The target is a bacterial thioredoxin family protein: MEIKILGGGCSKCERLERLAREAASEVGAEAMFTKVKEMSEIMAYDIASTPALVINEEVKSSGRLPRKEEIAEWIRAARGAATQGL

The starting antibody Fv, numbered sequentially along each chain: VH: EVQLVQSGAEVKKPGASVKVSCKASGYNIRSGASHWVRQAPGQGLEWIGGIYLLFDATVYRRKFQGRVTMTADTSTSTVYMELSSLRSEDTAVYYCARRWKGSPLGVWGQGTLVTVSS VL: DVQVTQSPSSLSASVGDRVTITCRSSQSVRPGSPRNSLSWYLHKPGKAPQLLIYEISKRASGVPDRFSGSGSGTDFTLTISSLQPEDFATYYCMQKSGTTYTFGQGTKVEIK

The predicted pose of the binder on its target:
């Protein structure tokens, strides 16, 4: 699965990335992490605020720091969808 | 309730400029892009560009690059579109529109008729 | 630049008819992608355009269930299952491609 952090390198952006990496590790999921800092690329996601967390091109959070447990749930759901052939 | 209210109709001569306003209520104009779309008589809808206040950025359709400027005044919740070097083909109804609850271009202004004639 | 083509350019139908309008894009659209999506609009003279369908198949708030959207890849369809008197209008598909927006040329639906 692909996990993206949208934001320009702010402290919240760095914390969001750390939480997401920890959640993926706890779930045991294989994930590719990408930091998206280029403004034109972030604008394409039509988000209301940064930082944002994106899993498999789906925006999961915007403008807040989700709890690690929330991120873990989103990662499990994304992995479950892949094993069902989607 | 979210509303977009535009400025009134304008009549301009070729070579002039026009500046159309779009006042938002019930919504923070910094939270998402504002877009401008036009329809010339007998023609379809045409996207002109958008302004992204979160990023202090604009994106214009290539055909309008160099003639269009989009700005905003957050203190009055108003976005503007200025089109310069007007031609008769610029005669159209100009709409502002914006994202609403995840829907692209979900809320629209009432339209502003701009007529360019000598 | 993304090209978006609608078919037909116009049609005539009776109240109660099933109406189908197609839209073809030069760039592929993935379901659920916020970066590249397809939507449908209704436009009547003297009124602002109205969103009907976004993300290929999602109805906007307040849109009757007789309107449905489908499709994948480059080919998309708006269906009106039972045409009503208020449904004669011009219909547009629109593709969001990154930060740019492209409308189809429109389909005028006239009631016989």
């Amino acid at each position: 699965m692909e996990i993206k952090i949208l934001g320009g390198g702010c402290s919240k952006c760095e914390r969001l990335e750390r939480l997401a990496r920890e959640a993926a590790s706890e779930v045991g999921a294989e994930a590719m992490f990408t930091k998206v800092k280029e403004m034109s690329e972030i604008m394409a996601y039509d988000i209301a605020s940064t930082p944002a967390l994106v899993i498999n091109e789906e925006v999961k959070s915007s403008g807040r720091l989700p709890r690690k447990e929330e991120i873990a749930e989103w990662i499990r759901a994304a992995r479950g969808a892949a094993t069902q052939g989607l | 309730e979210v509303q977009l209210v535009q400025s009134g109709a304008e009549v301009k001569k070729p070579g002039a400029s026009v500046k159309v306003s779009c006042k938002a209520s019930g919504y923070n104009i910094r939270s998402g892009a504002s877009h401008w779309v036009r329809q010339a008589p007998g023609q379809g809808l045409e996207w002109i560009g958008g302004i992204y206040l979160l990023f202090d950025a604009t994106v214009y359709r290539r055909k309008f690059q160099g003639r269009v400027t989009m700005t905003a005044d957050t203190s009055t919740s108003t976005v503007y579109m200025e089109l310069s070097s007007l031609r008769s083909e610029d005669t159209a109804v100009y709409y502002c529109a914006r994202r609403w609850k995840g829907s692209p271009l979900g809320v629209w202004g009432q339209g502003t008729l701009v007529t360019v004639s000598s | 630049d993304v090209q978006v083509t609608q078919s037909p350019s116009s049609l005539s139908a009776s109240v109660g008819d099933r109406v189908t309008i197609t839209c073809r894009s030069s760039q592929s659209v993935r379901p659920g992608s916020p970066r590249n999506s397809l939507s449908w609009y209704l436009h009547k003279p003297g009124k602002a355009p109205q969103l009907l369908i976004y993300e290929i198949s999602k109805r906007a708030s307040g849109v009757p269930d007789r309107f449905s959207g489908s499709g994948s890849g480059t080919d998309f369809t708006l269906t009106i299952s039972s045409l009503q008197p208020e449904d004669f209008a011009t219909y547009y598909c629109m593709q969001k491609s990154g930060t740019t927006y492209t409308f189809g040329q429109g389909t005028k639906v006239e009631i016989k």

All structures and binding outcomes here are computed predictions, not measurements.

## Candidate 1: light-chain 35 and 99

Light-chain p.Arg35Asp and p.Thr99Gln come together. Arg35 lies against target Ala44 and Tyr45, hydrogen-bonds to Tyr45 and forms a salt bridge with Glu57, close to the like-charged Lys4. Thr99 rests on target Met43.

The pair is predicted to weaken binding greatly, and no reliable pose emerges. An acid facing target Glu57 may be repelled, though either replacement could be responsible.

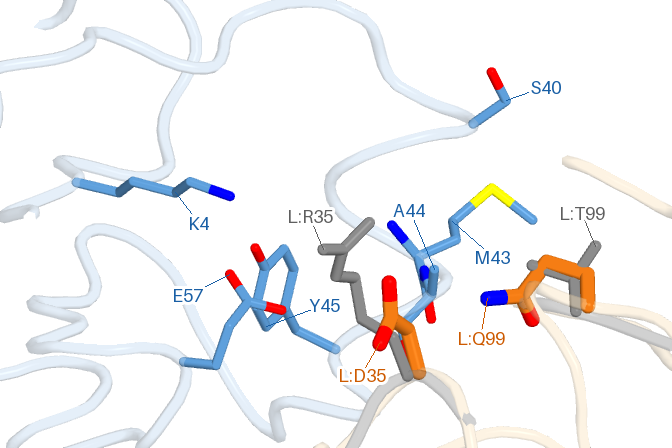
Light-chain p.Arg35Asp and p.Thr99Gln overlaid on the earlier pose, old side chains gray and new orange, with target residues including Met43, Tyr45 and Glu57 in blue. Only one of the repeated predictions is pictured each time, with dashes for its possible hydrogen bonds; only those that persist from model to model count as bonds in the text.

## Candidate 2: light-chain 96

Light-chain p.Lys96Arg replaces a lysine that hydrogen-bonds to the backbone of target Ala44. The candidate scores below the working design, still the starting antibody. Its placement is uncertain, but positive charge alone seems insufficient here.

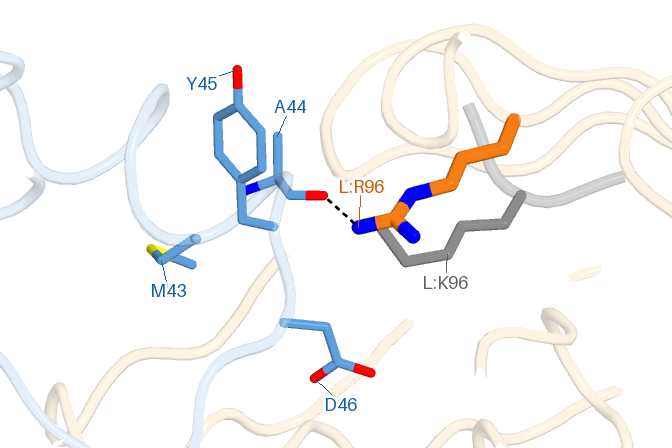
Light-chain p.Lys96Arg beside target Met43 through Asp46.

## Candidate 3: heavy-chain 31 and 52

Heavy-chain p.Ser31Asp and p.Tyr52Asn alter residues resting on target Ala48 and Met43, respectively. The modelled interaction gets much weaker. No dependable pose results; losing a ring against methionine and putting charge beside alanine are both plausible costs.

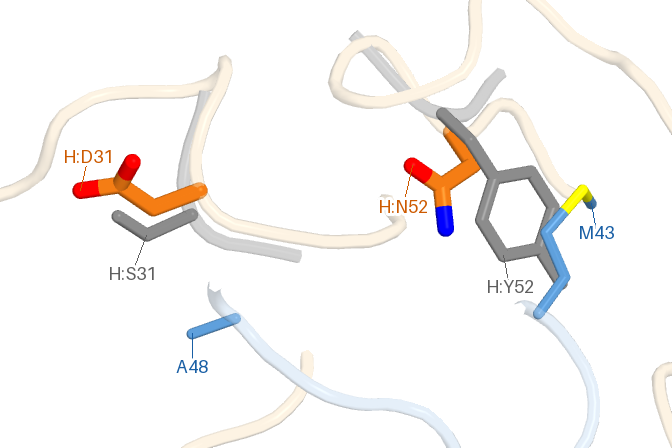
Heavy-chain p.Ser31Asp and p.Tyr52Asn with target Met43 and Ala48.

## Candidate 4: heavy-chain 59, light-chain 35

Heavy-chain p.Val59Leu enlarges a residue grazing target Met43, while light-chain p.Arg35Lys changes the salt-bridge partner of target Glu57. This candidate is expected to be a weaker binder. Its contacts are unresolved. Lysine may not reproduce arginine's broad contact, or leucine may fit poorly.

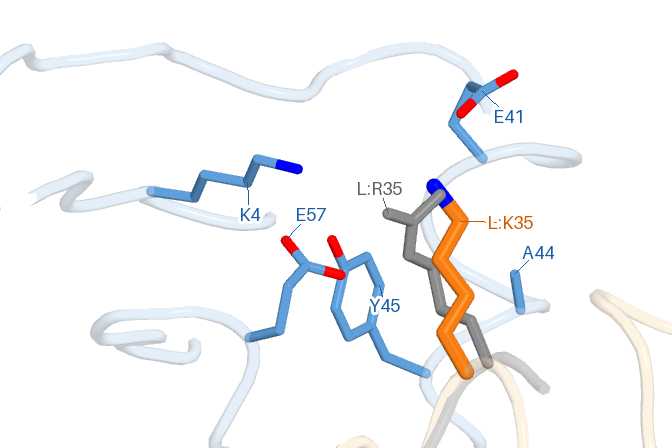
Light-chain p.Arg35Lys with target Lys4, Glu41, Ala44, Tyr45 and Glu57.

## Candidate 5: heavy-chain 57

Heavy-chain p.Ala57Ile changes a small residue nestled against target Met39 and Met43. The replacement is predicted to destabilize the complex. The new geometry is unreliable, but a branched side chain may simply lack room.

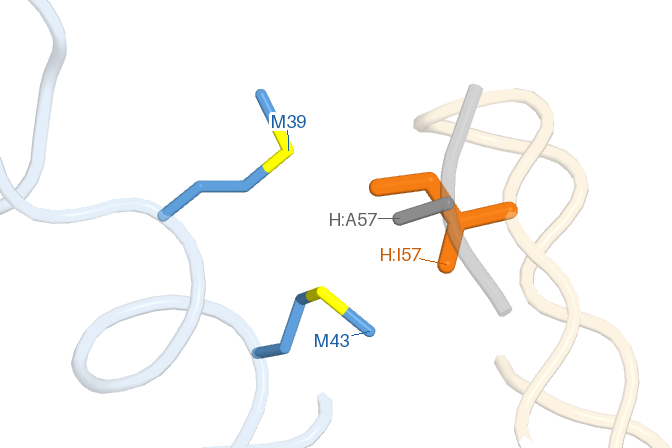
Heavy-chain p.Ala57Ile beside target Met39 and Met43.

## Candidate 6: heavy-chain 100

Heavy-chain p.Trp100Tyr exchanges an aromatic residue with no persistent target contact. Predicted binding is essentially unchanged, and the working design keeps tryptophan. Tyrosine finds no lasting partner either, which probably explains the indifference.

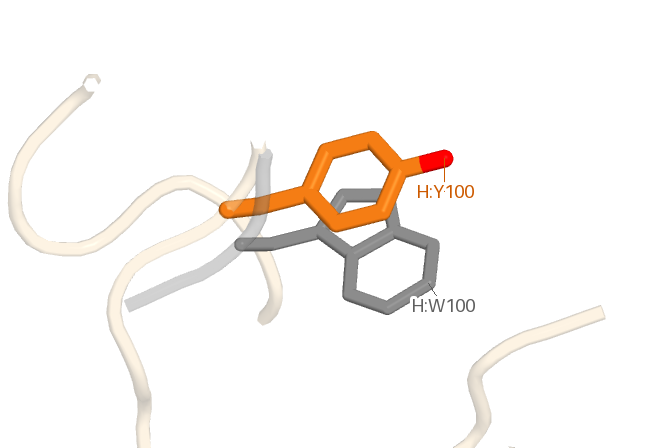
Heavy-chain p.Trp100Tyr, with no target residue near enough to draw.

## Candidate 7: heavy-chain 30 and 52

Heavy-chain p.Arg30Lys and p.Tyr52Met replace an arginine skimming target Ala48 and the tyrosine on target Met43. The pair scores below the working design and cannot be placed confidently. Both candidates lacking this tyrosine lose ground, suggesting that its ring matters, although neither isolates it.

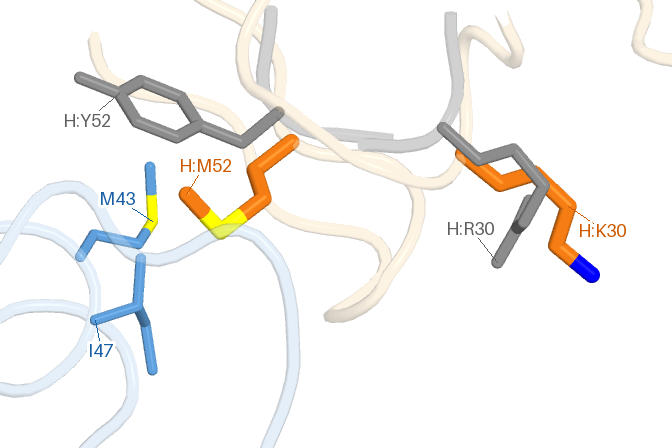
Heavy-chain p.Arg30Lys and p.Tyr52Met with target Met43 and Ile47.

## Candidate 8: light-chain 32

Light-chain p.Gly32Asn adds a side chain where glycine only brushes target Glu57. It is predicted to strengthen binding and enters the working design. Asparagine's contact is just as marginal, so the contacts do not explain the gain.

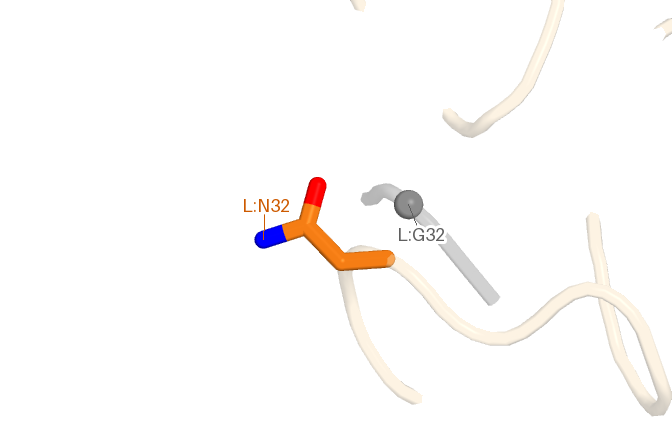
Light-chain p.Gly32Asn, with no target residue within drawing range.

## Candidate 9: light-chain 96

Light-chain p.Lys96Met substitutes a similarly shaped residue for the lysine bonded to the backbone of target Ala44. A much weaker binder is expected, with no trustworthy pose. Methionine's side chain is uncharged and cannot donate that hydrogen bond, a likely cause.

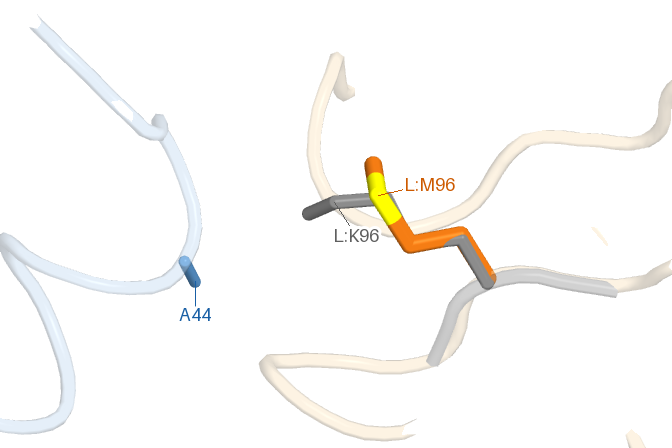
Light-chain p.Lys96Met overlaid on the earlier pose beside target Ala44.

## Candidate 10: light-chain 33 and 34

Light-chain p.Ser33Asn and p.Pro34Asp replace a serine grazing target Glu57 and a proline against target Tyr45. The modelled interaction gets stronger, and both are carried forward.

Asn33 now rests on target Glu57. Asp34 makes a backbone-to-backbone hydrogen bond with that glutamate, and also touches target Val59 and bonds to its backbone. Proline lacks a backbone NH, so replacing it may let the loop pair with this stretch of the target, though the two replacements are not separated.

Nearby, light-chain Asn32 meets target Glu58. Light-chain Arg35 switches its salt bridge from target Glu57 to Glu41, moving away from Lys4 and losing its hydrogen bond to Tyr45.

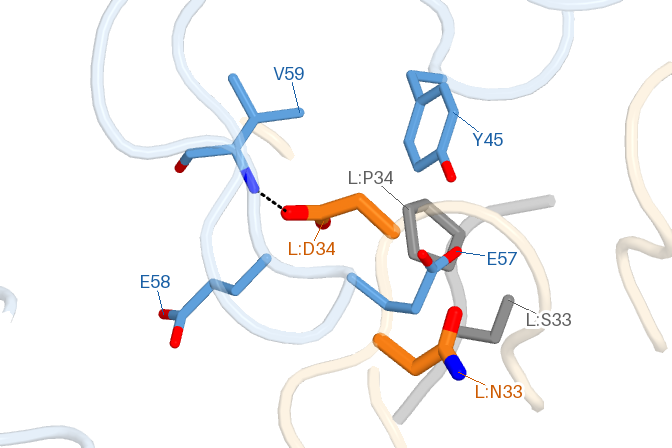
Light-chain p.Ser33Asn and p.Pro34Asp with target Tyr45 and Glu57 through Val59.

## Candidate 11: heavy-chain 99, light-chain 33

Heavy-chain p.Arg99Val replaces an arginine salt-bridged to target Asp46, and light-chain p.Asn33Asp changes the residue on target Glu57. Together they are predicted to weaken binding.

Valine still touches Asp46 without pairing its charge, while the new aspartate faces another acid. Either may outweigh a new salt bridge from light-chain Lys96 to target Asp46. Heavy-chain Ala57 also loses contact with target Met39.

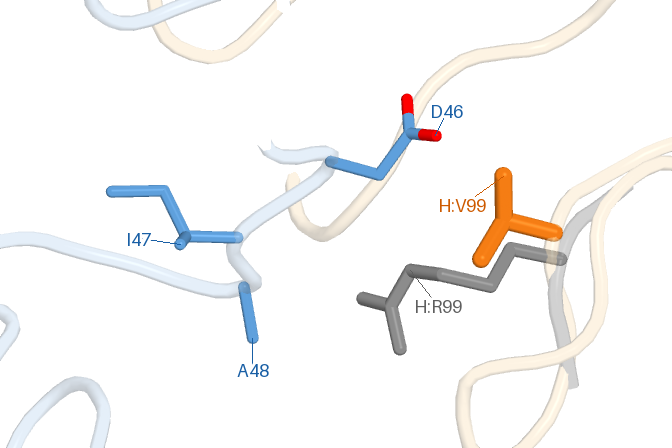
Heavy-chain p.Arg99Val beside target Asp46, Ile47 and Ala48.

## Candidate 12: heavy-chain 102 and 103

Heavy-chain p.Gly102Lys and p.Ser103Ala alter CDR-H3 residues that make no consistent target contact. The candidate scores far above the working design and takes its place.

Lys102 hydrogen-bonds to the backbone of target Val59, while Ala103 remains without a steady partner. A long, positive side chain plausibly suits this acidic stretch, but alanine may contribute through loop shape.

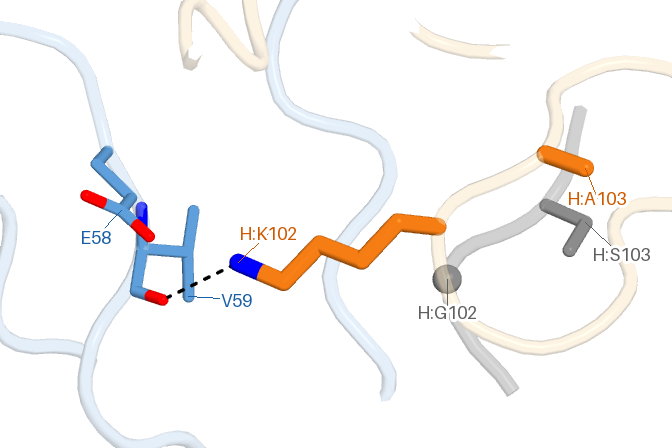
Heavy-chain p.Gly102Lys and p.Ser103Ala with target Glu58 and Val59.

## Candidate 13: light-chain 32 and 96

Light-chain p.Asn32Ser and p.Lys96Arg replace an asparagine skirting target Asn56 through Glu58 and the lysine bonded to target Ala44. They are predicted to destabilize the complex severely, leaving its geometry uncertain. Arginine was already unfavorable alone, perhaps because its broader tip fits poorly; serine may add to the loss.

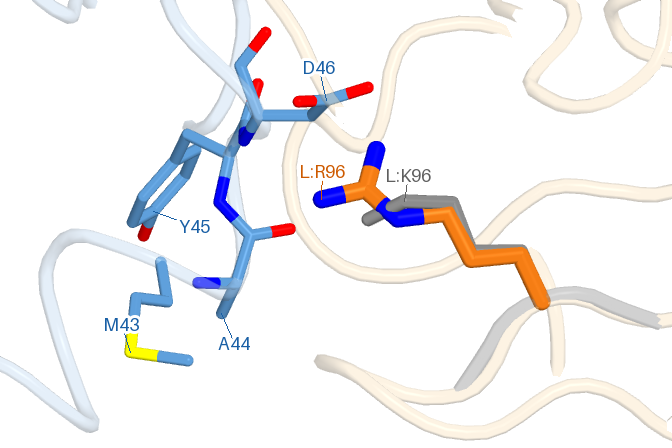
Light-chain p.Lys96Arg overlaid on the earlier pose beside target Met43 through Asp46.

## Candidate 14: light-chain 35

Light-chain p.Arg35Leu replaces the arginine now paired with target Glu41 and lying on Ala44 and Tyr45. The modelled interaction gets weaker. Leucine keeps the latter contacts and touches target Glu57, so the missing salt bridge is the likely cost.

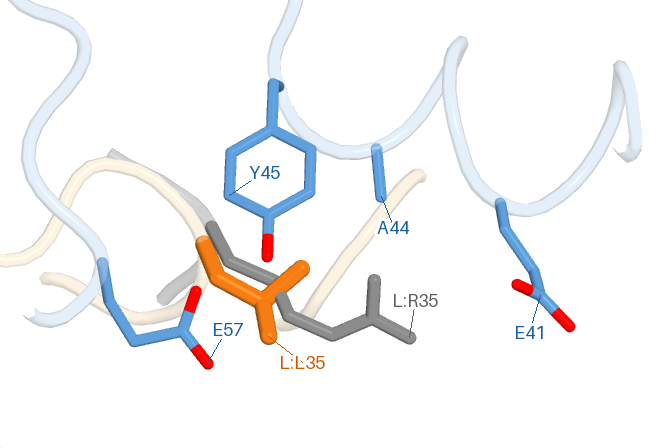
Light-chain p.Arg35Leu with target Glu41, Ala44, Tyr45 and Glu57.

## Candidate 15: light-chain 35 and 99

Light-chain p.Arg35Ser and p.Thr99Asn change the partners of target Glu41 and Met43, respectively. The candidate scores far below the working design.

The pose shifts, with serine hydrogen-bonding to target Glu41 and asparagine meeting Met39. Heavy-chain Ser31 gains target Asp46 and Ile47, and heavy-chain Tyr52 gains Met39. However, heavy-chain Ala33 and Arg99 lose hydrogen bonds to target Asp46, and heavy-chain Ala57 leaves Met43. These light-chain positions may help hold the whole interface in register.

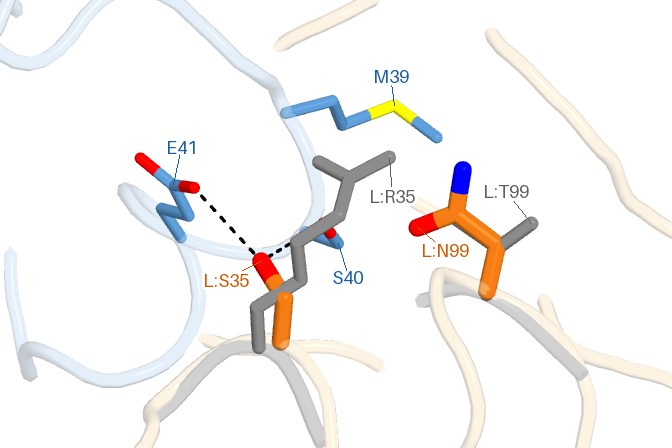
Light-chain p.Arg35Ser and p.Thr99Asn near target Met39 through Glu41, with the old binder overlaid on the new pose.

## Candidate 16: heavy-chain 100, light-chain 34

Heavy-chain p.Trp100Asp changes a residue without a steady partner, and light-chain p.Asp34Arg changes the one bonded to target Glu57 and Val59. A weaker binder is expected.

The new aspartate stays unengaged. Arginine keeps the Glu57 backbone bond, touches target Tyr45 and Val59, and trades the Val59 hydrogen bond for bonds to the Tyr45 and Asp46 backbones. Heavy-chain Lys102 gains a salt bridge with target Glu58. These contacts do not readily explain the decline.

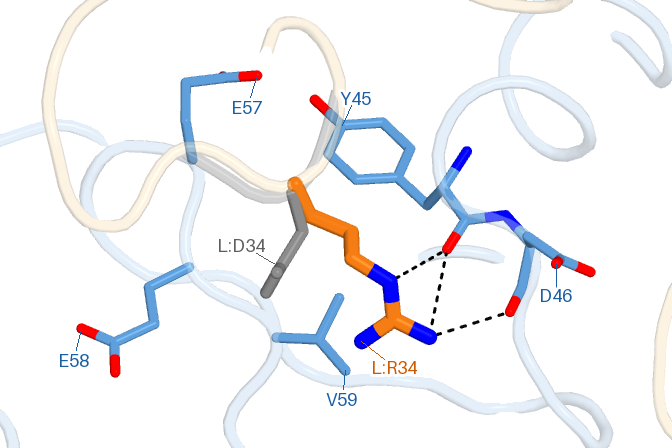
Light-chain p.Asp34Arg with target Tyr45, Asp46 and Glu57 through Val59.

## Candidate 17: heavy-chain 32 and 54

Heavy-chain p.Gly32Arg and p.Leu54Asn replace a glycine brushing target Asp46 and a leucine on target Ser49. The candidate scores about level with the working design and is not adopted.

Arginine touches target Asp46 and bonds to its backbone, while asparagine bonds to the backbones of Ile47 and Ala48. Losses may cancel these gains: heavy-chain Ser31 and Ala57 leave target Ala48 and Met39, respectively, and heavy-chain Ala33 loses its bond to Asp46.

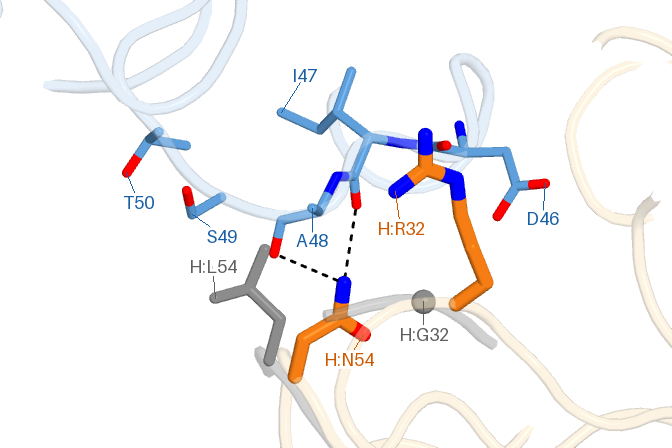
Heavy-chain p.Gly32Arg and p.Leu54Asn beside target Asp46 through Thr50.

## What the predictions favor

Candidate 12 is the best overall, expected to be a much stronger binder than the start. It carries light-chain p.Gly32Asn, p.Ser33Asn and p.Pro34Asp with heavy-chain p.Gly102Lys and p.Ser103Ala.

Its sequence: VH: EVQLVQSGAEVKKPGASVKVSCKASGYNIRSGASHWVRQAPGQGLEWIGGIYLLFDATVYRRKFQGRVTMTADTSTSTVYMELSSLRSEDTAVYYCARRWKKAPLGVWGQGTLVTVSS VL: DVQVTQSPSSLSASVGDRVTITCRSSQSVRPNNDRNSLSWYLHKPGKAPQLLIYEISKRASGVPDRFSGSGSGTDFTLTISSLQPEDFATYYCMQKSGTTYTFGQGTKVEIK

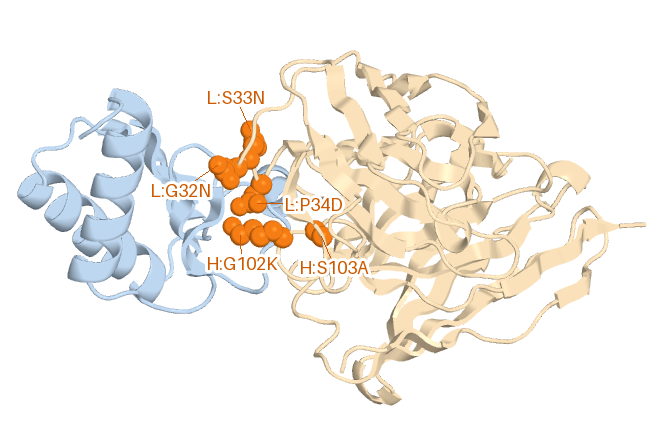
The final complex, target pale blue and binder pale orange, with side chains changed from the start as orange spheres.

Over the target's helical patch of Met39, Ile42 and Met43, the predictions favor retaining aromatic heavy-chain Tyr52 and Phe55 (the latter never varied), small heavy-chain Ala57 and compact light-chain Thr99. Arginines at light-chain 35 and heavy-chain 99 pair with target Glu41 and Asp46. The target's backbone calls for hydrogen-bonding partners: light-chain Lys96 at Ala44, light-chain Asp34 at Glu57 and Val59, and heavy-chain Lys102 at Val59. Neutral asparagines at light-chain 32 and 33 suit the acidic edge.

The predictions disfavor added bulk at heavy-chain 57, replacing light-chain Arg35 or Lys96 and, less certainly, pointing acidic side chains at target Glu57. Extra hydrogen bonds offer no assured gain when they displace existing contacts.